User: How does this starting nanobody sit on a putative phage metallopeptidase domain-containing protein from Planctomycetota?

Target: MKGASFDFCHAIRRLCDDLTIRLPEFRHIDMDQVAIGFAQARRSVPYGLQAKLTPMRFENGNLVTRRGRHNWTIRRLFAGEQEILYILTFYLPRFQEQTFREKLITICHELYHISADFNGDIRRLGGRYHVHSHSQNEYDRQMGEFVDQYLKLNPPKELCHFLNFNFRQLEQEYGSVVGLKIPIPKMLRIPDLRTA

Nanobody: QVQLVESGGGLVQAGGSLRLSCAASGYTSGILVMGWFRQAPGKEREGVAAMLVDPIFTLYADSVKGRFTISRDKGKNTVYLQMDSLKPEDTATYYCAAADPNYPKSKWQHWGQGTQVTVSS

In silico complex, binder last:
């Protein structure tokens, strides 16, 4: 397979497309409005990001938010005519060094951060009471249940096949690992009417 | 690079209306926000209204809320200021301004030459 390459972002997209079709908890997600990219992780840190979901909107899907005395926005991104509401970034090799199950949990975890309204905001738990009832361990267990549910539905085996490899094994099997690098947009401060 | 040209100013009696226009030309692709400022003789320039060029957000000075409306023309780089229920204290030179956040920090970088609005008693 020398000269061949593995398109990591395409593999993730195919898997996420299937996840969002098969799992009721993710059916509100339109993967055409989610951009998928990768970034290189810093080497050998015991803790760090395996993946990250970046929302392209603020509270309630608003394009503008107020922080202190200033208004802030994010420049919108488009793929053709499709507005991108979320950027899903995987940190390599760190993501790929996880176990098969951990990789699926990571993917479900990031998709679950997408607002139930699919409006470019993150998921927000209802009421103050619900916020206090969730812990990291309970959250990870819930994602594990989603993974178990998905696998019981017997998805096409080729969609998850790449998850069986660590990063070196992917390189050995395919020659190189390629994908899209997507710059994360910065918040932009909107000028104040008081400043001329 | 960016040129802003105002029009629509004039003389009007108190209680009347005017509509100002600002046409932007040149390299406009980086502009995020367009707005209106005004300056009366002997006074500091003050902001009146602003909007994102992508049209979901507007700001107004308290003194004009409910009386002035900022809007834009789809497919053109033109913004408008509809001024209703005009008062003598609205008399000023009105300037169009534009901001591109890629330039120095949250400032209005582009300015028109101004158009005079005079509201008589």
């Amino acid at each position: 397979m020398k000269g061949a390459s593995f398109d990591f972002c395409h593999a993730i997209r195919r898997l996420c497309d299937d996840l969002t079709i098969r799992l009721p908890e993710f059916r509100h997600i339109d993967m055409d409005q989610v951009a998928i990219g990768f970034a290189q992780a810093r080497r050998s840190v015991p803790y760090g990001l395996q993946a990250k979901l970046t929302p392209m909107r603020f509270e309630n899907g608003n394009l503008v938010t107020r922080r202190g005395r200033h208004n802030w926005t994010i420049r919108r991104l488009f793929a053709g005519e499709q507005e991108i509401l979320y950027i899903l970034t995987f940190y390599l090799p760190r993501f790929q060094e996880q176990t098969f199950r951990e990789k699926l949990i990571t993917i479900c975890h990031e998709l679950y951060h997408i607002s139930a309204d699919f409006n470019g905001d993150i998921r927000r738990l209802g009421g103050r009471y619900h916020v206090h009832s969730h812990s990291q361990n309970e959250y990870d267990r819930q994602m594990g249940e989603f993974v178990d549910q998905y696998l019981k539905l017997n998805p096409p085996k080729e969609l998850c096949h790449f998850l069986n490899f660590n990063f070196r094994q992917l390189e050995q099997e395919y020659g190189s690992v390629v994908g899209l690098k997507i710059p994360i947009p910065k918040m932009l401060r909107i000028p104040d009417l008081r400043t001329a | 690079q960016v040129q802003l040209v105002e029009s629509g100013g004039g003389l009007v009696q108190a209680g009347g209306s005017l509509r100002l226009s600002c046409a932007a030309s040149g390299y406009t692709s980086g502009i995020l926000v367009m707005g209106w400022f005004r300056q009366a003789p002997g006074k500091e320039r003050e902001g009146v209204a602003a909007m994102l060029v992508d049209p979901i957000f507007t700001l107004y000075a308290d003194s004009v809320k409910g009386r002035f409306t900022i809007s834009r023309d789809k497919g053109k780089n033109t913004v408008y200021l509809q001024m209703d229920s005009l008062k003598p204290e609205d008399t000023a030179t009105y300037y169009c301004a534009a901001a591109d956040p890629n330039y120095p920090k949250s400032k209005w970088q582009h300015w028109g030459q101004g158009t005079q609005v005079t509201v008589s008693s």

Advisor: Everything said here about structure and binding comes from computed predictions, not measurements. Numbering is sequential along each chain. The nanobody's CDR2 meets target loops around Leu63 and Arg76, while CDR3 and the framework hold the target's tail, Leu188 to Ala196. This design is the template until a mutant outperforms it.

User: What happens with serine in place of Gly30 and valine in place of Pro101?

Advisor: Gly30, in CDR1, makes a backbone hydrogen bond to target Arg75; Pro101, in CDR3, grazes target Leu188. Computed binding holds about level, so the template stays. Val101 packs against both target residues, but Ser30 has no stable contact, perhaps cancelling the gain.

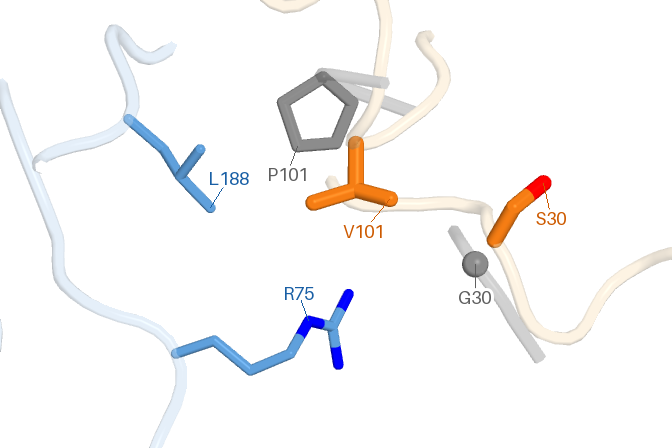
Valine in place of Pro101 and serine in place of Gly30 near target Arg75 and Leu188, with old side chains gray, new ones orange and target residues blue. Only one of the repeated predictions is pictured each time, with dashes for its possible hydrogen bonds; the discussion ignores those that don't recur across predictions.

User: And tyrosine in place of Ala50, with isoleucine in place of Leu59?

Advisor: In CDR2, Ala50 brushes target Leu193 and Leu59 rests on it. The modelled interface deteriorates. No reliable pose emerges, so crowding by tyrosine is only a guess.

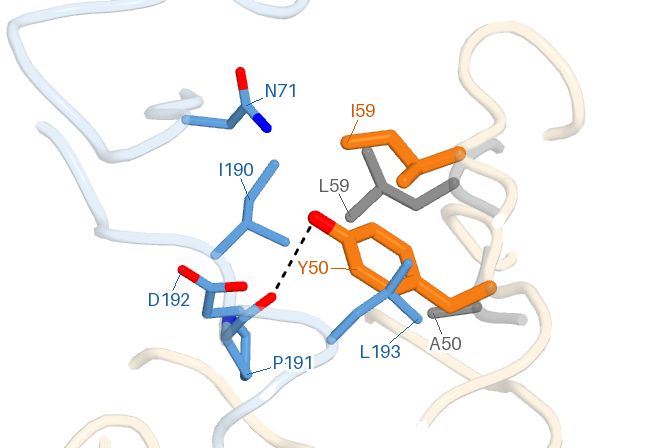
Tyr50 and Ile59 substitutions near target Ile190 and Leu193.

User: What about aspartate in place of Ser106 and glutamate in place of Trp108?

Advisor: Ser106 hydrogen-bonds to target Arg189's backbone; Trp108 covers target Pro191 and bonds to the backbone of Asp192 and Thr195. Computed binding goes down sharply, leaving the pose uncertain. Losing the ring and adding acids near target Asp192 could both hurt.

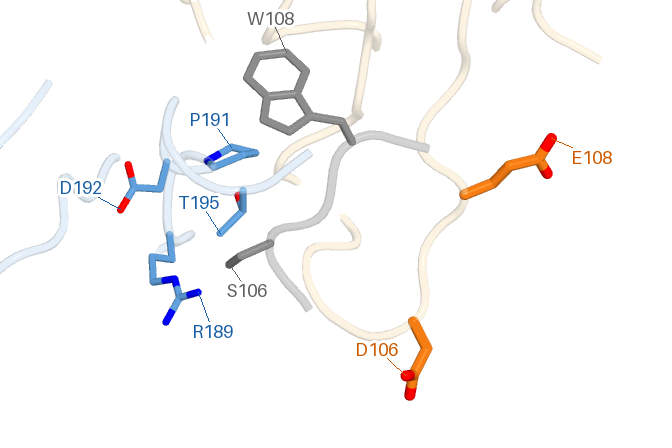
Asp106 and Glu108 substitutions, laid onto the template's pose, near target Arg189, Pro191 and Asp192.

User: Aspartate in place of Ile56 and serine in place of Ala99?

Advisor: Ile56 touches target Leu63, and Ala99 target Pro191. The modelled interface improves, making this the template. Ser99 keeps its contact and Asp56 has no stable one. Nanobody Leu52 and Pro101 now reach target Thr73 and Arg75, respectively, which may help, though Phe37 leaves target Thr195.

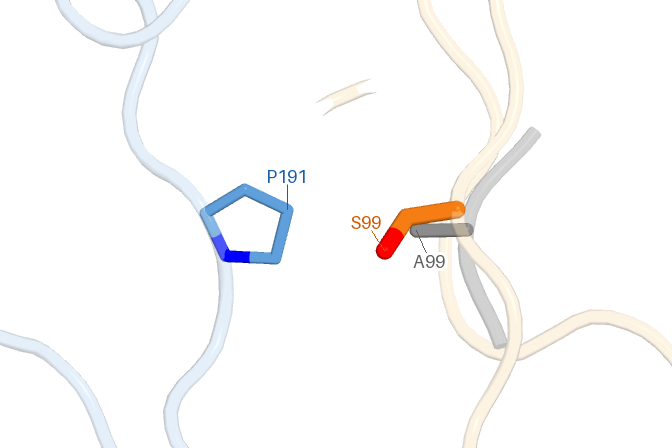
Serine in place of Ala99, beside target Pro191.

User: Serine in place of Gly30 again, with tyrosine in place of Trp108?

Advisor: Here Gly30 lacks a lasting contact, while Trp108 meets target Pro191, Asp192 and Ala196. Computed binding goes up, and both substitutions enter the template. Ser30's backbone bonds to target Arg75, and Tyr108 keeps only Pro191. Nanobody Leu32, Pro101 and Lys107 gain packing while some is lost elsewhere. A smaller ring may let neighbours settle, but neither substitution is isolated.

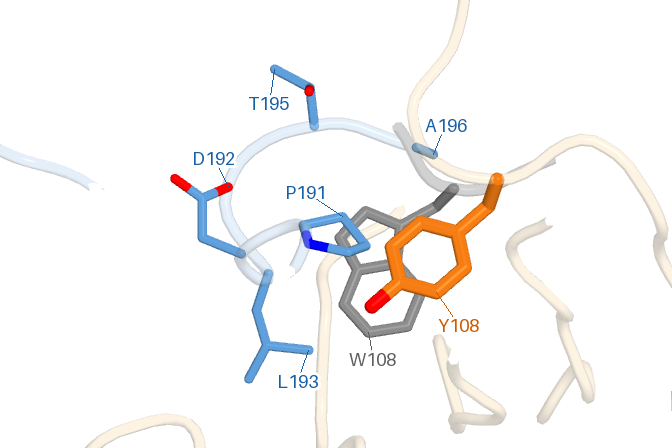
Tyrosine in place of Trp108, near target Pro191 and Asp192.

User: How do arginines fare in place of Leu52 and Pro55?

Advisor: Leu52 lies against target Thr73 and Ile190, Pro55 against target Leu63. The modelled interface deteriorates badly, with no dependable pose. Positive charges plausibly suit neither this largely nonpolar patch nor the target's nearby arginines.

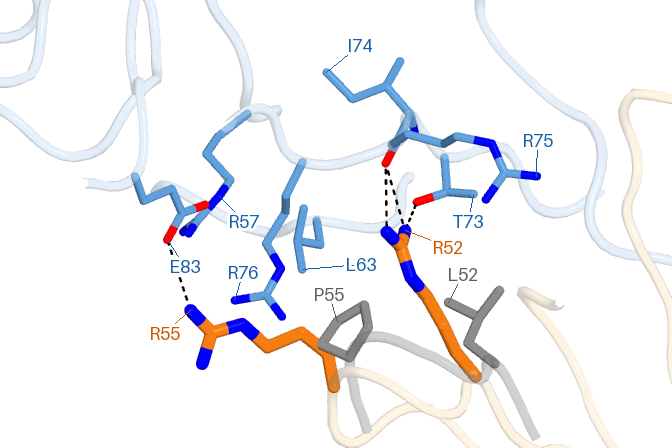
Arg52 and Arg55 substitutions near target Leu63, Thr73, Arg75 and Arg76.

User: Tyrosines in place of Ser30 and Asp54?

Advisor: Ser30 has its backbone bond to target Arg75, and Asp54 a salt bridge to target Arg76. Computed binding goes down. Tyr30 preserves the bond, but Tyr54 merely leans on Arg76, suggesting the charge pairing matters.

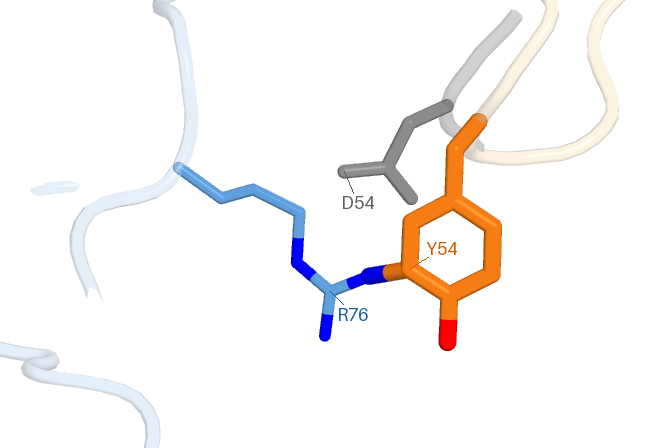
Tyrosine in place of Asp54, beside target Arg76.

User: Take aspartate in place of Leu32, lysine in place of Val33, leucine in place of Pro55 and methionine in place of Tyr108.

Advisor: Leu32 contacts target Thr73 and Leu188, Pro55 target Leu63, and the other two target Pro191. Computed binding goes far down, and placement is unreliable. Burying charges may be costly, though no single substitution can be blamed.

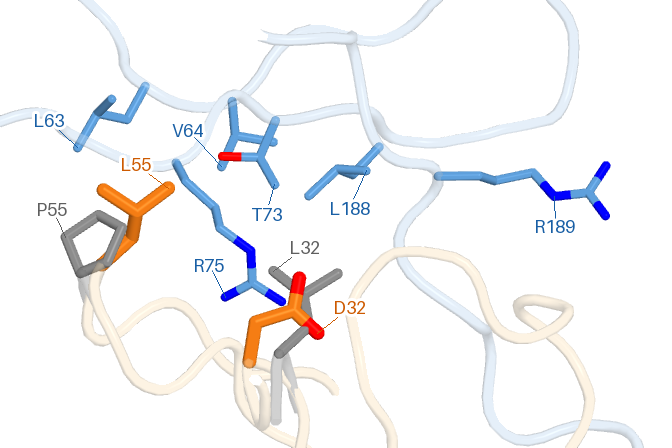
Asp32 and Leu55 substitutions, laid onto the template's pose, near target Leu63, Thr73 and Leu188.

User: Asparagine in place of Ile31, phenylalanine in place of Leu52, and isoleucines in place of Val33 and Leu59?

Advisor: Ile31 skims target Arg75, while Val33, Leu52 and Leu59 line the target's tail at Pro191, Ile190 and Leu193. The modelled interface deteriorates severely. Without a trustworthy pose, contacts cannot explain it; these sites may demand particular shapes.

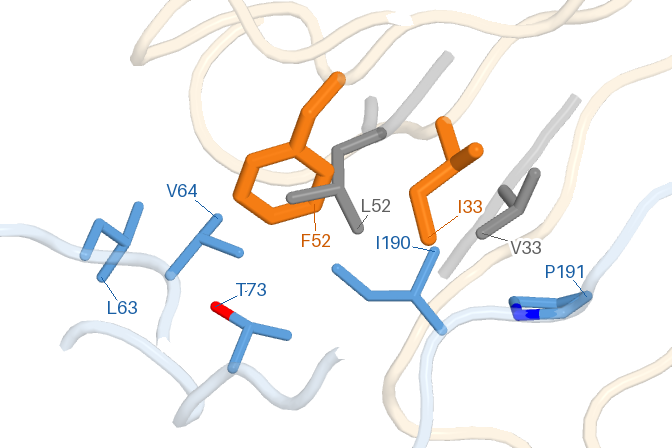
Phe52 and Ile33 substitutions near target Thr73, Ile190 and Pro191.

User: Glycine in place of Asp54 and leucine in place of Pro101?

Advisor: Asp54 pairs with target Arg76, and Pro101 touches target Leu188. Down goes computed binding. Leu101 adds target Arg75 and CDR3 gains hydrogen bonds, but Gly54 hardly reaches Arg76 and CDR1 loses contacts. The missing salt bridge is again a suspect.

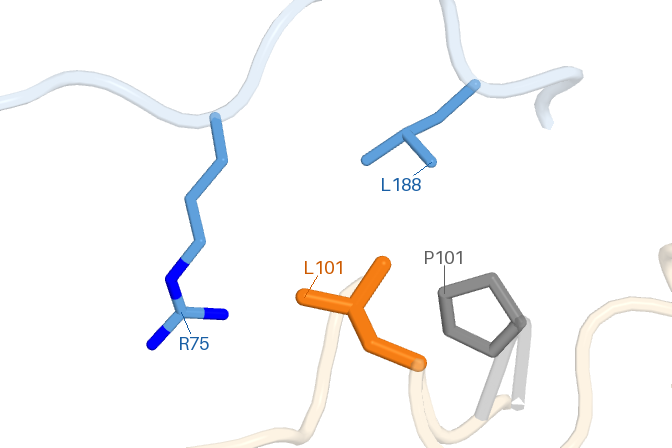
Leucine in place of Pro101, near target Arg75 and Leu188.

User: Isoleucine in place of Leu52 and tyrosine in place of Asp54?

Advisor: Leu52 spans target Thr73 and Ile190, beside Asp54's salt bridge. The modelled interface deteriorates greatly. Ile52 keeps only Ile190, Tyr54 just grazes target Leu63 and Arg76, and nanobody Leu32 leaves target Leu188. The packing and charge losses probably compound.

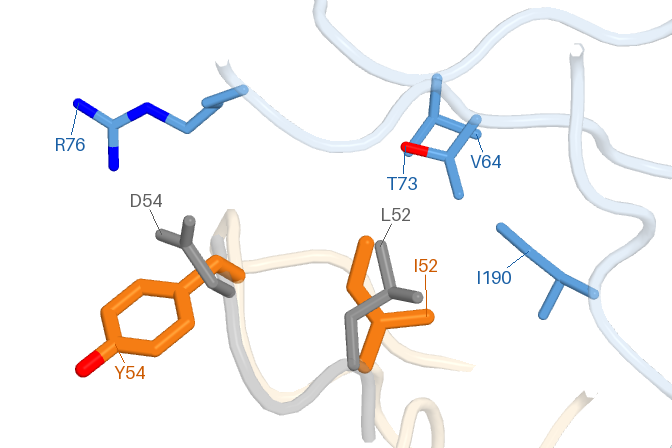
Ile52 and Tyr54 substitutions near target Thr73, Arg76 and Ile190.

User: Tryptophan in place of Ser30 and aspartate in place of Phe57?

Advisor: Ser30 bonds to target Arg75; Phe57 nestles among target Val64, Asn71 and Ile190. Computed binding goes steeply down. The pose shifts: Trp30 meets target Arg76 and Phe78, Asp57 holds nothing steadily, and Asp54's salt bridge breaks. Removing the ring may cost an anchor.

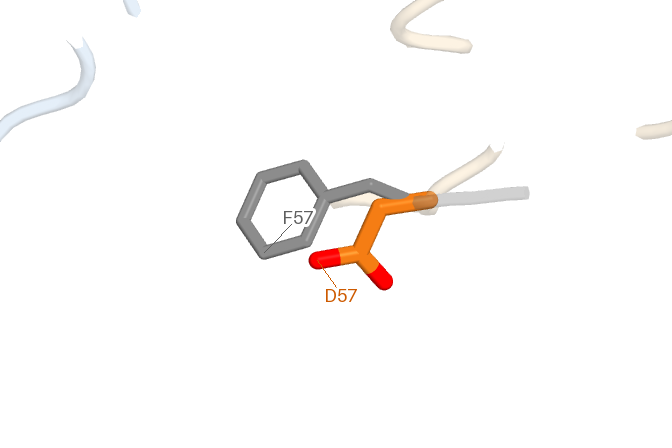
Aspartate in place of Phe57, with the template laid onto the new pose.

User: Valine in place of Leu52 and phenylalanine in place of Tyr108?

Advisor: Leu52 touches target Thr73 and Ile190, and Tyr108 target Pro191. The modelled interface deteriorates. Phe108 retains its contact, but Val52, like isoleucine, misses Thr73, so leucine's reach seems useful.

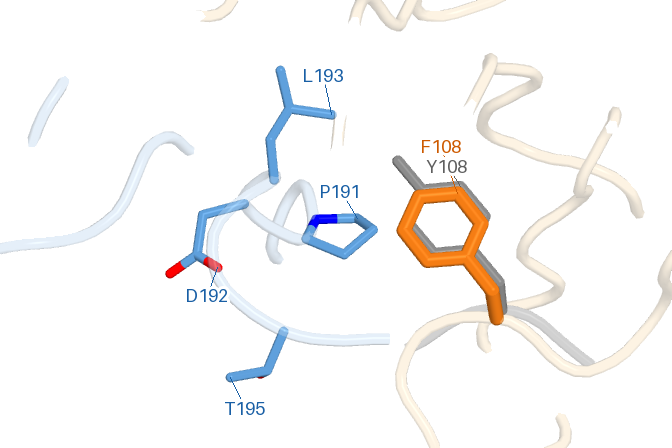
Phenylalanine in place of Tyr108, beside target Pro191.

User: Leucine in place of Phe57 and histidine in place of Lys107?

Advisor: Phe57 bridges target Val64, Asn71 and Ile190. Lys107 rests on target Pro191, pairs with Asp192 and hydrogen-bonds to Thr195. Computed binding goes down heavily. Leu57 keeps only Val64. His107 touches target Pro191 and Ala196 and bonds to Arg194's backbone, apparently too little to replace the ring and salt bridge.

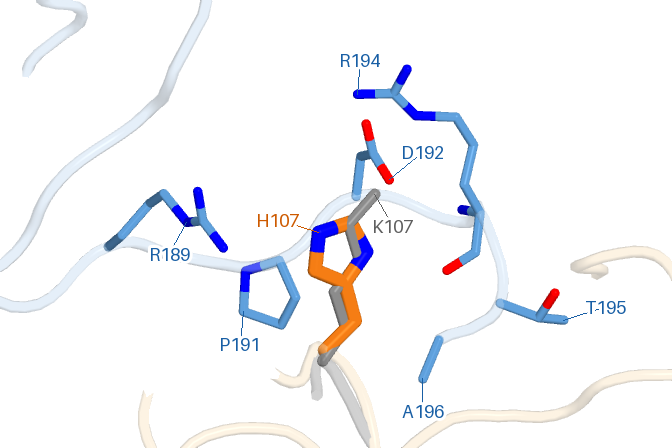
Histidine in place of Lys107, near target Pro191, Asp192 and Arg194.

User: Tyrosines in place of Leu32 and Phe57, glycine in place of Pro55 and serine in place of Pro101?

Advisor: On the target, Leu32 meets Thr73 and Leu188, Phe57 its same three partners, Pro55 Leu63, and Pro101 Leu188. The modelled interface improves, and this mutant becomes the template. Tyr32 adds target Arg75, Pro191 and a hydrogen bond to Arg189's backbone; Tyr57 adds one to target Asn71. Ser101 keeps its contact, Gly55 nearly lets go, and Asp54's salt bridge moves to target Arg75. Rings that both pack and hydrogen-bond may explain the gain, though all four changes came together.

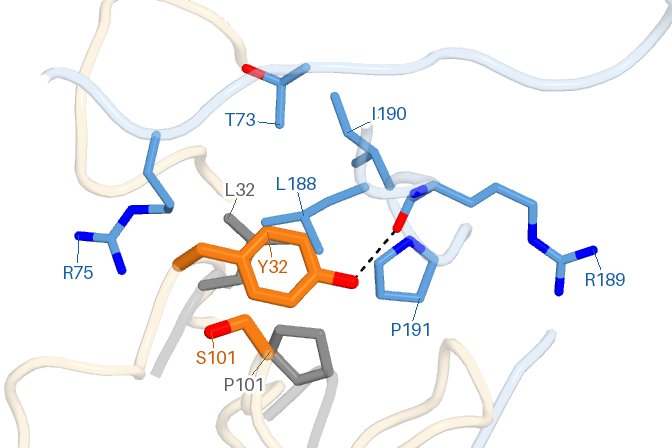
Tyr32 and Ser101 substitutions near target Thr73, Arg75, Leu188, Arg189 and Pro191.

User: Which design is best overall?

Advisor: That last mutant, with a confidently modelled interface and computed binding far above the start. It carries Ser30, Tyr32, Gly55, Asp56, Tyr57, Ser99, Ser101 and Tyr108.

Final nanobody: QVQLVESGGGLVQAGGSLRLSCAASGYTSSIYVMGWFRQAPGKEREGVAAMLVDGDYTLYADSVKGRFTISRDKGKNTVYLQMDSLKPEDTATYYCAASDSNYPKSKYQHWGQGTQVTVSS

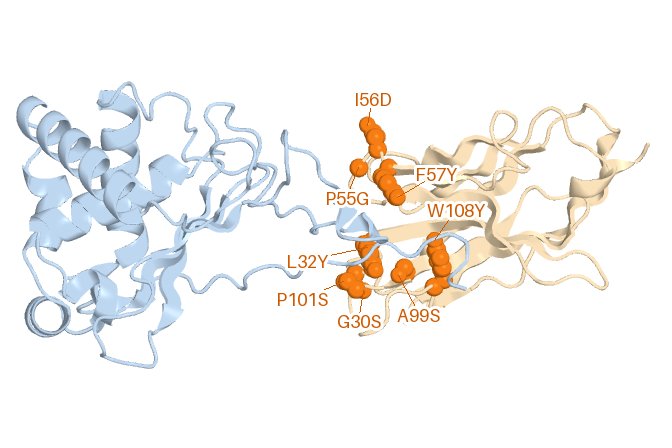
The whole final complex, target pale blue and nanobody pale orange, with side chains that differ from the start as orange spheres.

User: What does this target want from a binder?

Advisor: The predictions favor a grip on both its tail and its neighbouring loops. In the nanobody, that means tyrosines at 32 and 108 around target Pro191, an aromatic ring at 57 over target Val64 and Ile190, and leucines at 52 and 59 against target Ile190 and Leu193. Aspartate at 54 complements target Arg75 or Arg76, while Ser106 and Lys107 line the tail. They disfavor charges at 32, 33, 52, 57 or 108, reshaping Leu52 and removing Asp54's acid, though each lesson rests on combined substitutions.